User: The target is a DUF2267 domain-containing protein from Desulfocurvibacter africanus: MSKISPFEQALINSMDWMREVQEELDLDEQNTYECLRAVLQALRDRLPVAEAATLGGKLPMVVRGIFYGGWTPARSVDVSGEDFLGDVANMLQNADGLEADPEQVARSVLRVLGRRLPKPDLDLIAEASPAMIRELLAA

The starting nanobody is: QVQLQESGGGLVQPGGSLRLSCAASGFALSKHAMRWYRQAPGEEREFVAFILSSTGYTNYADSVKGRFTISRDNGKNTLYLQMNSLKPEDTAVYFCVAHFGITDLSWGQGTQVTVSS

The two are predicted to dock like this:
Amino acid sequence: MSKISPFEQALINSMDWMREVQEELDLDEQNTYECLRAVLQALRDRLPVAEAATLGGKLPMVVRGIFYGGWTPARSVDVSGEDFLGDVANMLQNADGLEADPEQVARSVLRVLGRRLPKPDLDLIAEASPAMIRELLAA
Amino acid sequence: QVQLQESGGGLVQPGGSLRLSCAASGFALSKHAMRWYRQAPGEEREFVAFILSSTGYTNYADSVKGRFTISRDNGKNTLYLQMNSLKPEDTAVYFCVAHFGITDLSWGQGTQVTVSS
Repeated sequence: MSKISPFEQALINSMDWMREVQEELDLDEQNTYECLRAVLQALRDRLPVAEAATLGGKLPMVVRGIFYGGWTPARSVDVSGEDFLGDVANMLQNADGLEADPEQVARSVLRVLGRRLPKPDLDLIAEASPAMIRELLAA
Repeated sequence: QVQLQESGGGLVQPGGSLRLSCAASGFALSKHAMRWYRQAPGEEREFVAFILSSTGYTNYADSVKGRFTISRDNGKNTLYLQMNSLKPEDTAVYFCVAHFGITDLSWGQGTQVTVSS
């Protein structure tokens, strides 16, 4: 079996994850990145810090970097599910006019997350999430 | 066949109000995320507002927050945009847009709104 460096393996793992998201979205690579970033960062901001850190630890390294990008853990955030999709919408609007349905984007990204996380981890994140996000994860 | 027909545009003075309507046919408006866009002459189209299908959650461009309200009447299969405190910079053709999927949009014909003294 060929030897793959830790850096190569981290890239491969993240690329497999992101490619699955791209297939769910049926968008080009740049728009897939923007959708992934919007959903992950909006989710991060609506989790307690400990659960957000746990989730980050389960993500492939490059995806984890996206998830942690620009994070201000001490900041207070509204845990309403309605504000979650609003945050996704705002972030997508700021991505050079990406004309995507924020709800379908969130469903697609969270569906991939639900397939990739072990069930105990998924259950922990769902329980810590506002009701809207919990429902999207259960789909 | 899917059709979106906007109406309610016109000429209004600064500070005035208008309500735009978008009649939908060929599909149930309540089952699709809906948007309003606008386009001023020589400009690219600009997002104005959207309303989600499942929750009814609404979101607005910063330039119209607090002045515009998107809503819908599922019984009439009609989307609305209530525009208050209108400014000259709101002058544009306003479009109703329906989402049929992440990449699948259906656009209306547009209705002209002109705000001038």

Which site are we looking at?

Model: On the target, it takes in helical residues Leu25, Leu85, Gly86, Ala89, Asn90, Gln93, Pro102 to Val105 and Met132, with loop residues Leu27, Asp83 and Leu98 to Asp101. Numbering runs sequentially along each chain, without an antibody scheme. All structures and outcomes here are computed, not measured. Edits are always to the binder, and each round is compared with the baseline, the best design so far. That is initially the starting nanobody, which has no reliable modelled placement on the target.

User: What is the expected effect of His99Asn + Ile102Val?

Model: It is expected to diminish binding. Both edits shrink CDR3 side chains. Neither design docks convincingly, so contacts cannot explain the decline.

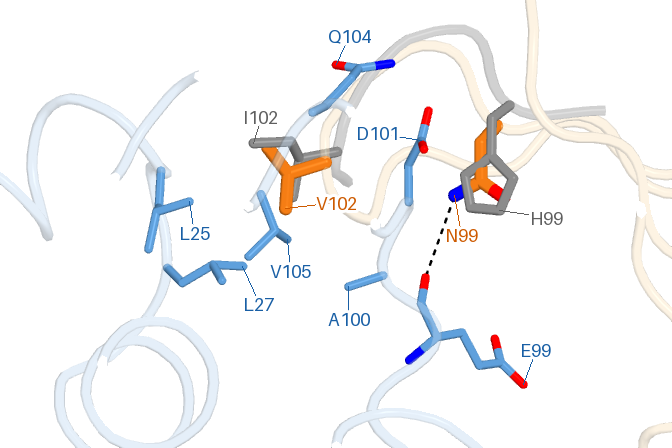
His99Asn + Ile102Val near target Leu25, Glu99 and Asp101, with old side chains gray, new ones orange and target residues blue. In every panel, a dashed line is a polar contact in that particular model; a bond that most other predictions lack is treated as absent in the text.

User: Is Tyr57Met + His99Arg stronger or weaker?

Model: Weaker, by prediction. CDR2 trades an aromatic ring for a flexible chain and CDR3 gains a positive charge, with the placement still uncertain.

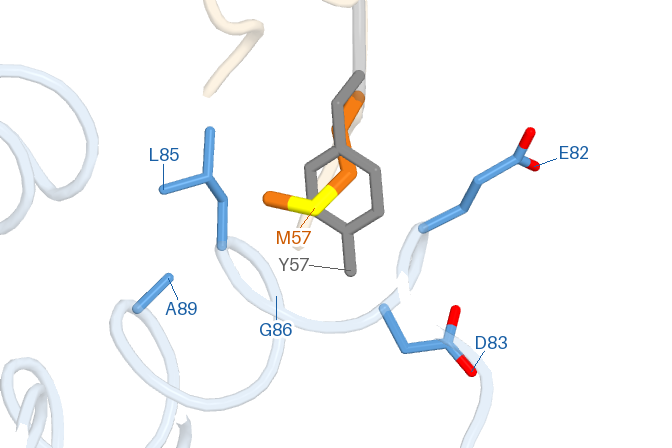
Tyr57Met with target Asp83, Leu85 and Gly86.

User: Is Ile102Arg + Leu105Ile bad news for binding?

Model: Yes, in the model. One hydrophobic CDR3 residue becomes charged and another branches closer to the backbone. No dependable interface emerges to show which matters.

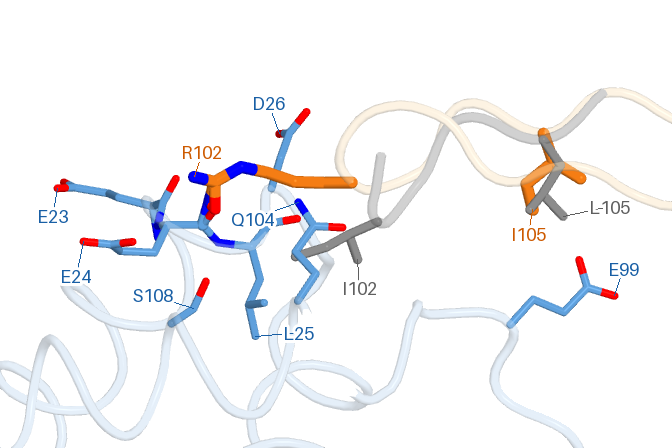
Ile102Arg + Leu105Ile with target Glu24, Leu25 and Glu99.

User: Is binding lower or higher after Arg35Asn + Tyr57Gln + Thr103Ser?

Model: Predicted lower. CDR1 loses a charge, CDR2 a ring and CDR3 a methyl group, and the docking remains unresolved.

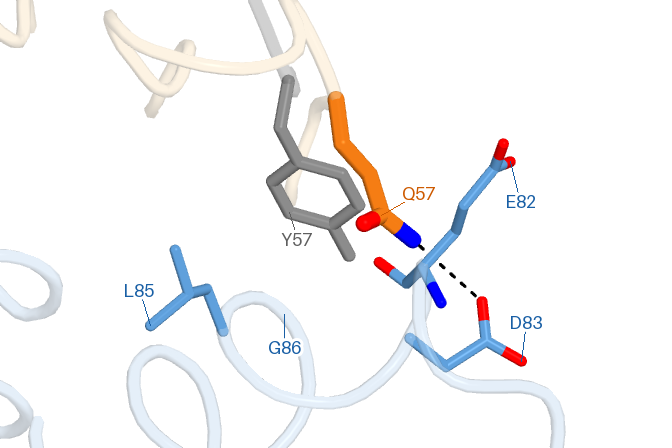
Tyr57Gln with target Glu82, Leu85 and Gly86.

User: Does the Leu52Ile + Leu105Phe variant hold on more tightly?

Model: Seemingly not; its modelled grip loosens. These CDR2 and CDR3 positions stay hydrophobic but change shape, with no trustworthy contacts to interpret.

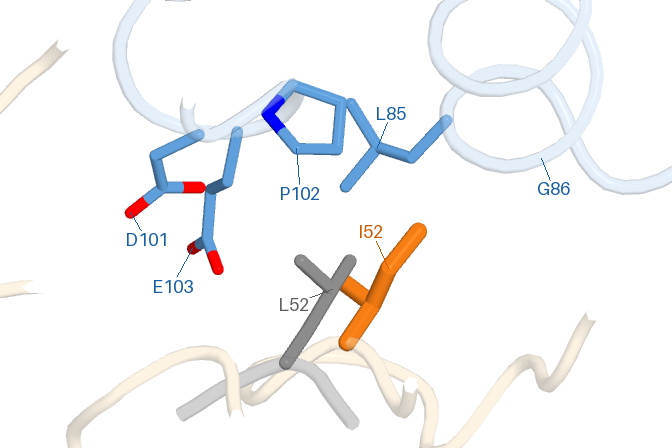
Leu52Ile with target Leu85, Pro102 and Glu103.

User: Could Tyr57Trp + Asn59Leu cost the binder some grip?

Model: No, the predicted grip stays about the same. A larger ring and a nonpolar replacement for an amide in CDR2 leave the binder unsettled, so the baseline is kept.

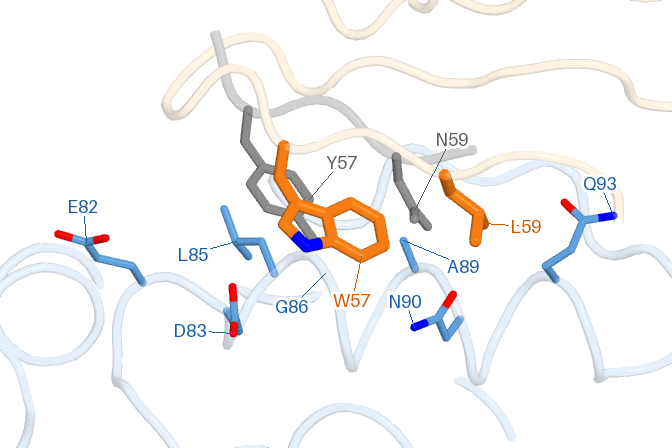
Tyr57Trp + Asn59Leu with target Gly86, Asn90 and Gln93.

User: What should Phe50Glu + Ser54Thr do?

Model: It is expected to diminish binding. CDR2 swaps an aromatic residue for an acid and adds a methyl beside a hydroxyl. The placement is too doubtful to supply a reason.

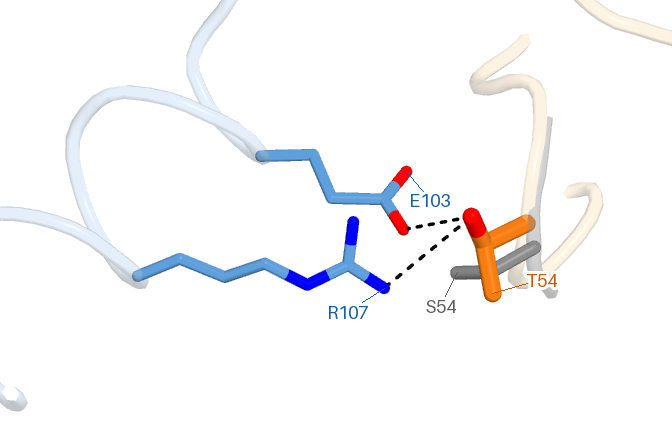
Ser54Thr with target Glu103 and Arg107.

User: Stronger or weaker with Ala33Lys + Arg35Lys?

Model: Computed to be weaker. CDR1 gains a positive charge at 33 and keeps one at 35, without finding a credible position on the target.

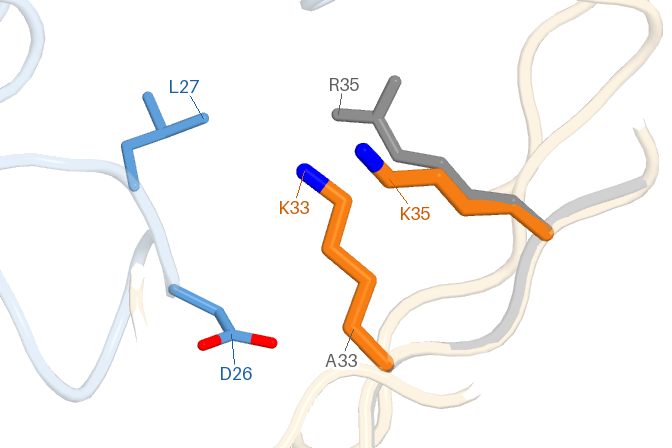
Ala33Lys + Arg35Lys with target Asp26 and Leu27, the old binder laid onto the new pose.

User: Is Phe50Trp + Leu52Arg + Ser54Thr bad news?

Model: Yes, the prediction worsens. All three enlarge CDR2 side chains, and one adds charge, but any contacts remain uncertain.

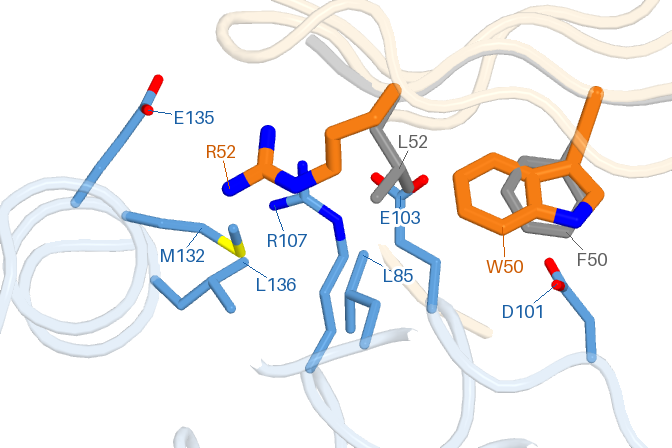
Phe50Trp + Leu52Arg with target Leu85, Asp101 and Glu103, the old binder laid onto the new pose.

User: Lower or higher after Arg35Phe + Leu52Met?

Model: Modelled binding is lower. A ring replaces the CDR1 charge and the CDR2 residue becomes more flexible. Again, no reliable structure explains the result.

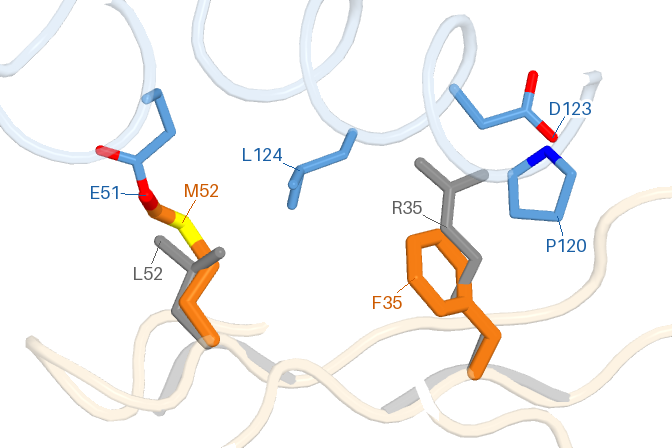
Arg35Phe + Leu52Met with target Glu51, Pro120 and Leu124, the old binder laid onto the new pose.

User: Does Ser54Tyr + Tyr57Ser + Ile102Lys tighten the hold?

Model: Seemingly not; the predicted hold loosens. CDR2's ring moves to another position and CDR3 gains a charge, with docking still unclear. The starting design remains the baseline.

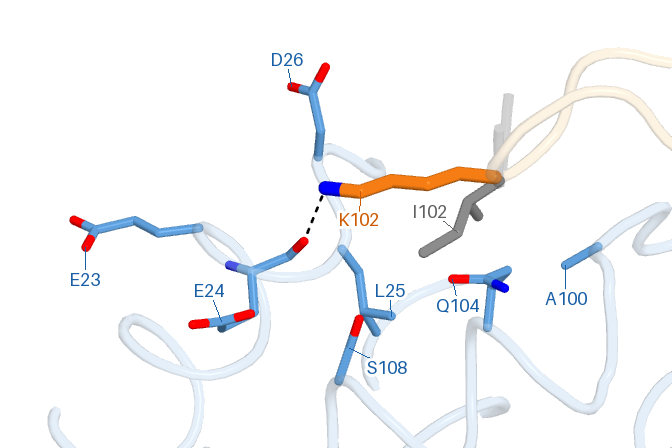
Ile102Lys with target Glu24, Leu25 and Asp26.

User: Could Ala33Tyr + Ile102Val cost some grip?

Model: No, the predicted grip tightens greatly, and this becomes the baseline. The binder now has a defined placement. Tyr33 in CDR1 rests against target Asp101 and Pro102. Val102 in CDR3 nestles against target Leu25 and Leu27, and its backbone hydrogen-bonds to that of target Asp101.

A tyrosine ring offers proline a broad face that alanine lacks, while valine suits the nonpolar leucines. Since Ile102Val also appeared in an unfavorable pair, Tyr33 may be the important addition, but neither edit is tested alone.

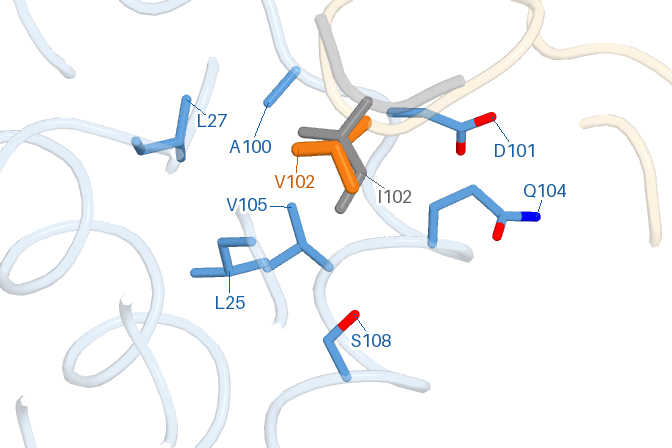
Ile102Val with target Leu25, Leu27 and Asp101.

User: What is the expected effect of Thr55Ser + Thr103Trp?

Model: It is expected to diminish binding greatly, so the baseline stands. In CDR2, Thr55 only grazes target Glu82 and Met132, and serine makes no lasting contact. In CDR3, Thr103 sits against target Ala100, whereas tryptophan lies against target Asp26 and Leu27 and hydrogen-bonds to the Asp26 backbone. Those new contacts do not explain the decline. Leaving Ala100 may be costly, although the serine could contribute too.

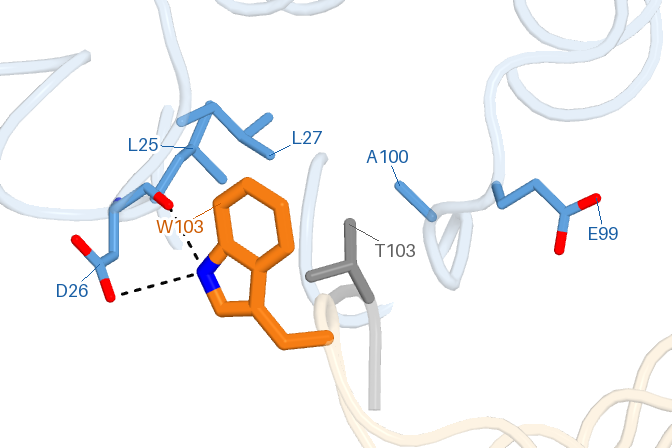
Thr103Trp with target Asp26, Leu27 and Ala100.

User: Is Leu52Asp + Ser53His + Ser54Glu stronger or weaker?

Model: Much weaker, by prediction, and it is not kept. In the baseline's CDR2, Leu52 lies against target Leu85, while Ser53 and Ser54 hydrogen-bond to target Glu103. The variant no longer docks reliably. Plausibly, aspartate is a poor partner for leucine, and glutamate puts a repelling charge where a hydroxyl served Glu103. Histidine's extra bulk could also interfere.

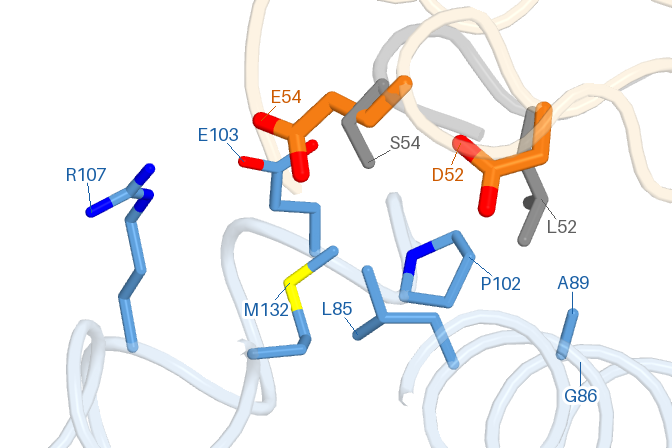
Leu52Asp + Ser54Glu with target Leu85, Pro102 and Glu103, the variant laid onto the earlier design's pose.

User: Is Leu29Val + Lys31Ser + His99Asn bad news?

Model: No, it is predicted to be good news, and all three join the baseline. CDR1 positions 29 and 31 have no persistent target contact before or after. In CDR3, His99 only brushes target Glu99, Ala100 and Asp101, whereas Asn99 hydrogen-bonds to the Glu99 backbone and rests against Asp101. The gain comes despite binder Arg35 losing its hydrogen bond to target Gln93, and binder Val102 leaving target Leu27.

A compact amide may fit this loop better than a ring. However, His99Asn was part of an unfavorable pair before Tyr33 was present, so any benefit likely depends on context, and the CDR1 edits may act indirectly.

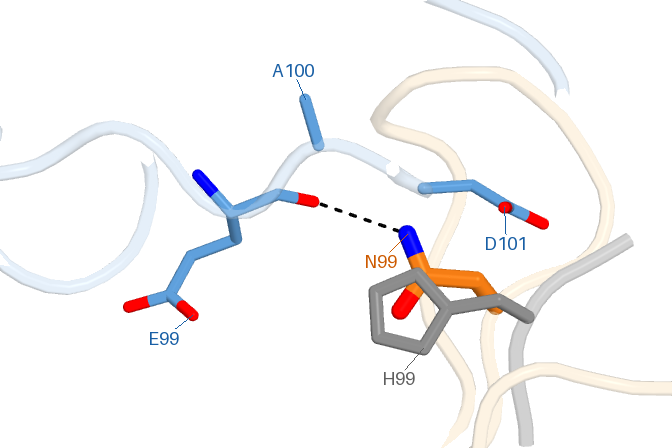
His99Asn with target Glu99, Ala100 and Asp101.

User: Is binding lower or higher after Gly101Tyr + Val102Leu + Leu105Phe?

Model: Far lower in the model, so these CDR3 edits are dropped. Gly101 skims target Asp101 and Gln104, and tyrosine merely skims target Glu24 and Gln104. Compared with valine, Leu102 keeps target Leu25 and the backbone bond to Asp101, but trades Ala100 for Gln104 and Val105 and adds a hydrogen bond from its backbone to Gln104. Phe105 touches target Glu99 as leucine does.

Elsewhere, binder Phe50 loses contact with target Asn90, and binder Asn99 with target Asp101. The added bulk, or the loss of glycine's flexibility, may shift the binder out of position.

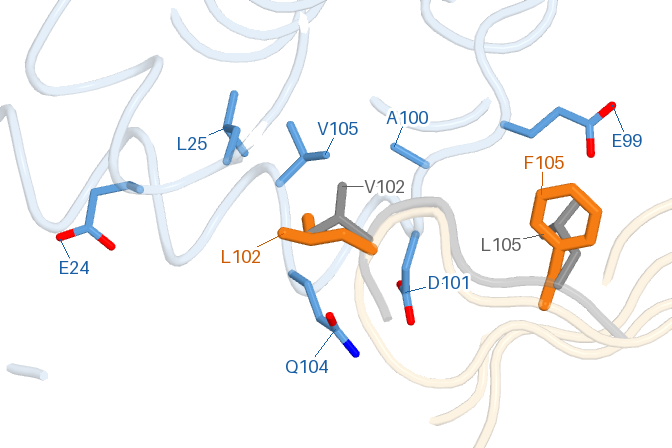
Val102Leu + Leu105Phe with target Leu25, Glu99, Gln104 and Val105.

User: Does Phe50Val + Leu52His + Thr55Ile hold on more tightly?

Model: Seemingly not; the predicted grip loosens sharply. In the baseline's CDR2, Phe50 covers target Ala89 and Asn90, Leu52 meets target Leu85 and Pro102, and Thr55 just reaches target Met132. The variant has no dependable placement. Shrinking Phe50 and making position 52 polar probably undermine the hydrophobic packing, though the edits cannot be separated.

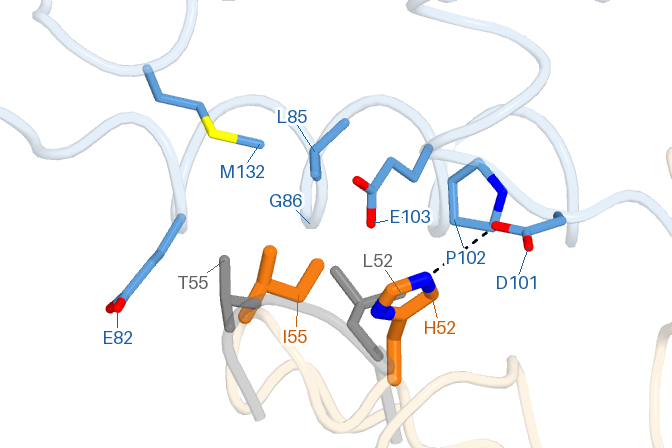
Leu52His + Thr55Ile with target Leu85, Pro102 and Met132.

User: Which design comes out best overall?

Model: The one carrying Leu29Val + Lys31Ser + Ala33Tyr + His99Asn + Ile102Val. It is predicted to bind far better than the start, with moderate confidence in its interface.

Its sequence is: QVQLQESGGGLVQPGGSLRLSCAASGFAVSSHYMRWYRQAPGEEREFVAFILSSTGYTNYADSVKGRFTISRDNGKNTLYLQMNSLKPEDTAVYFCVANFGVTDLSWGQGTQVTVSS

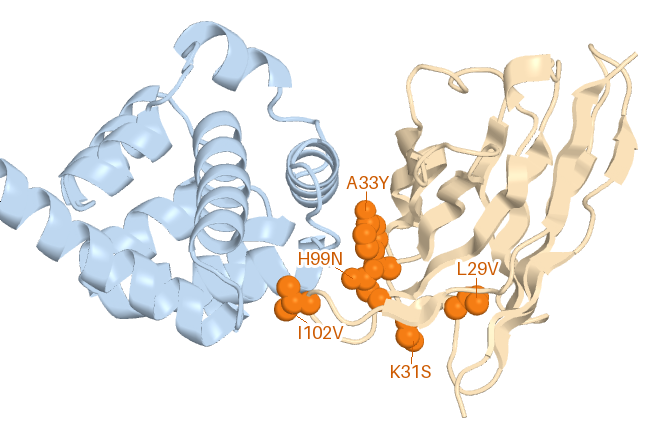
The final complex, with the target pale blue, the binder pale orange and side chains that differ from the start as orange spheres.

User: What does this target want from a binder?

Model: The predictions favor hydrophobic packing surrounded by polar contacts. The binder's aromatic Tyr33 and aliphatic Leu52 share target Pro102, with Leu52 also meeting Leu85, and aromatic Phe50 covers target Ala89 and Asn90. In CDR3 they favor compact side chains: Asn99 bonding to the target's Glu99 backbone, Val102 against target Leu25 and Ala100 with its backbone bonded to Asp101, and Thr103 against target Leu27 and Ala100.

Around these, binder Ser54 hydrogen-bonds to target Glu103, binder Tyr57 and Asn59 to target Asn90, and positively charged binder Arg35 forms a salt bridge with target Glu99. The framework contributes too, with Tyr37 bonding to target Gln93 and Glu99, and Phe47 resting on Gln93.

The predictions disfavor combinations that make binder position 52 polar or charged, shrink Phe50, put an acid near target Glu103, or enlarge binder positions 101 to 103. Because every round combines edits, these preferences are inferences for any single position.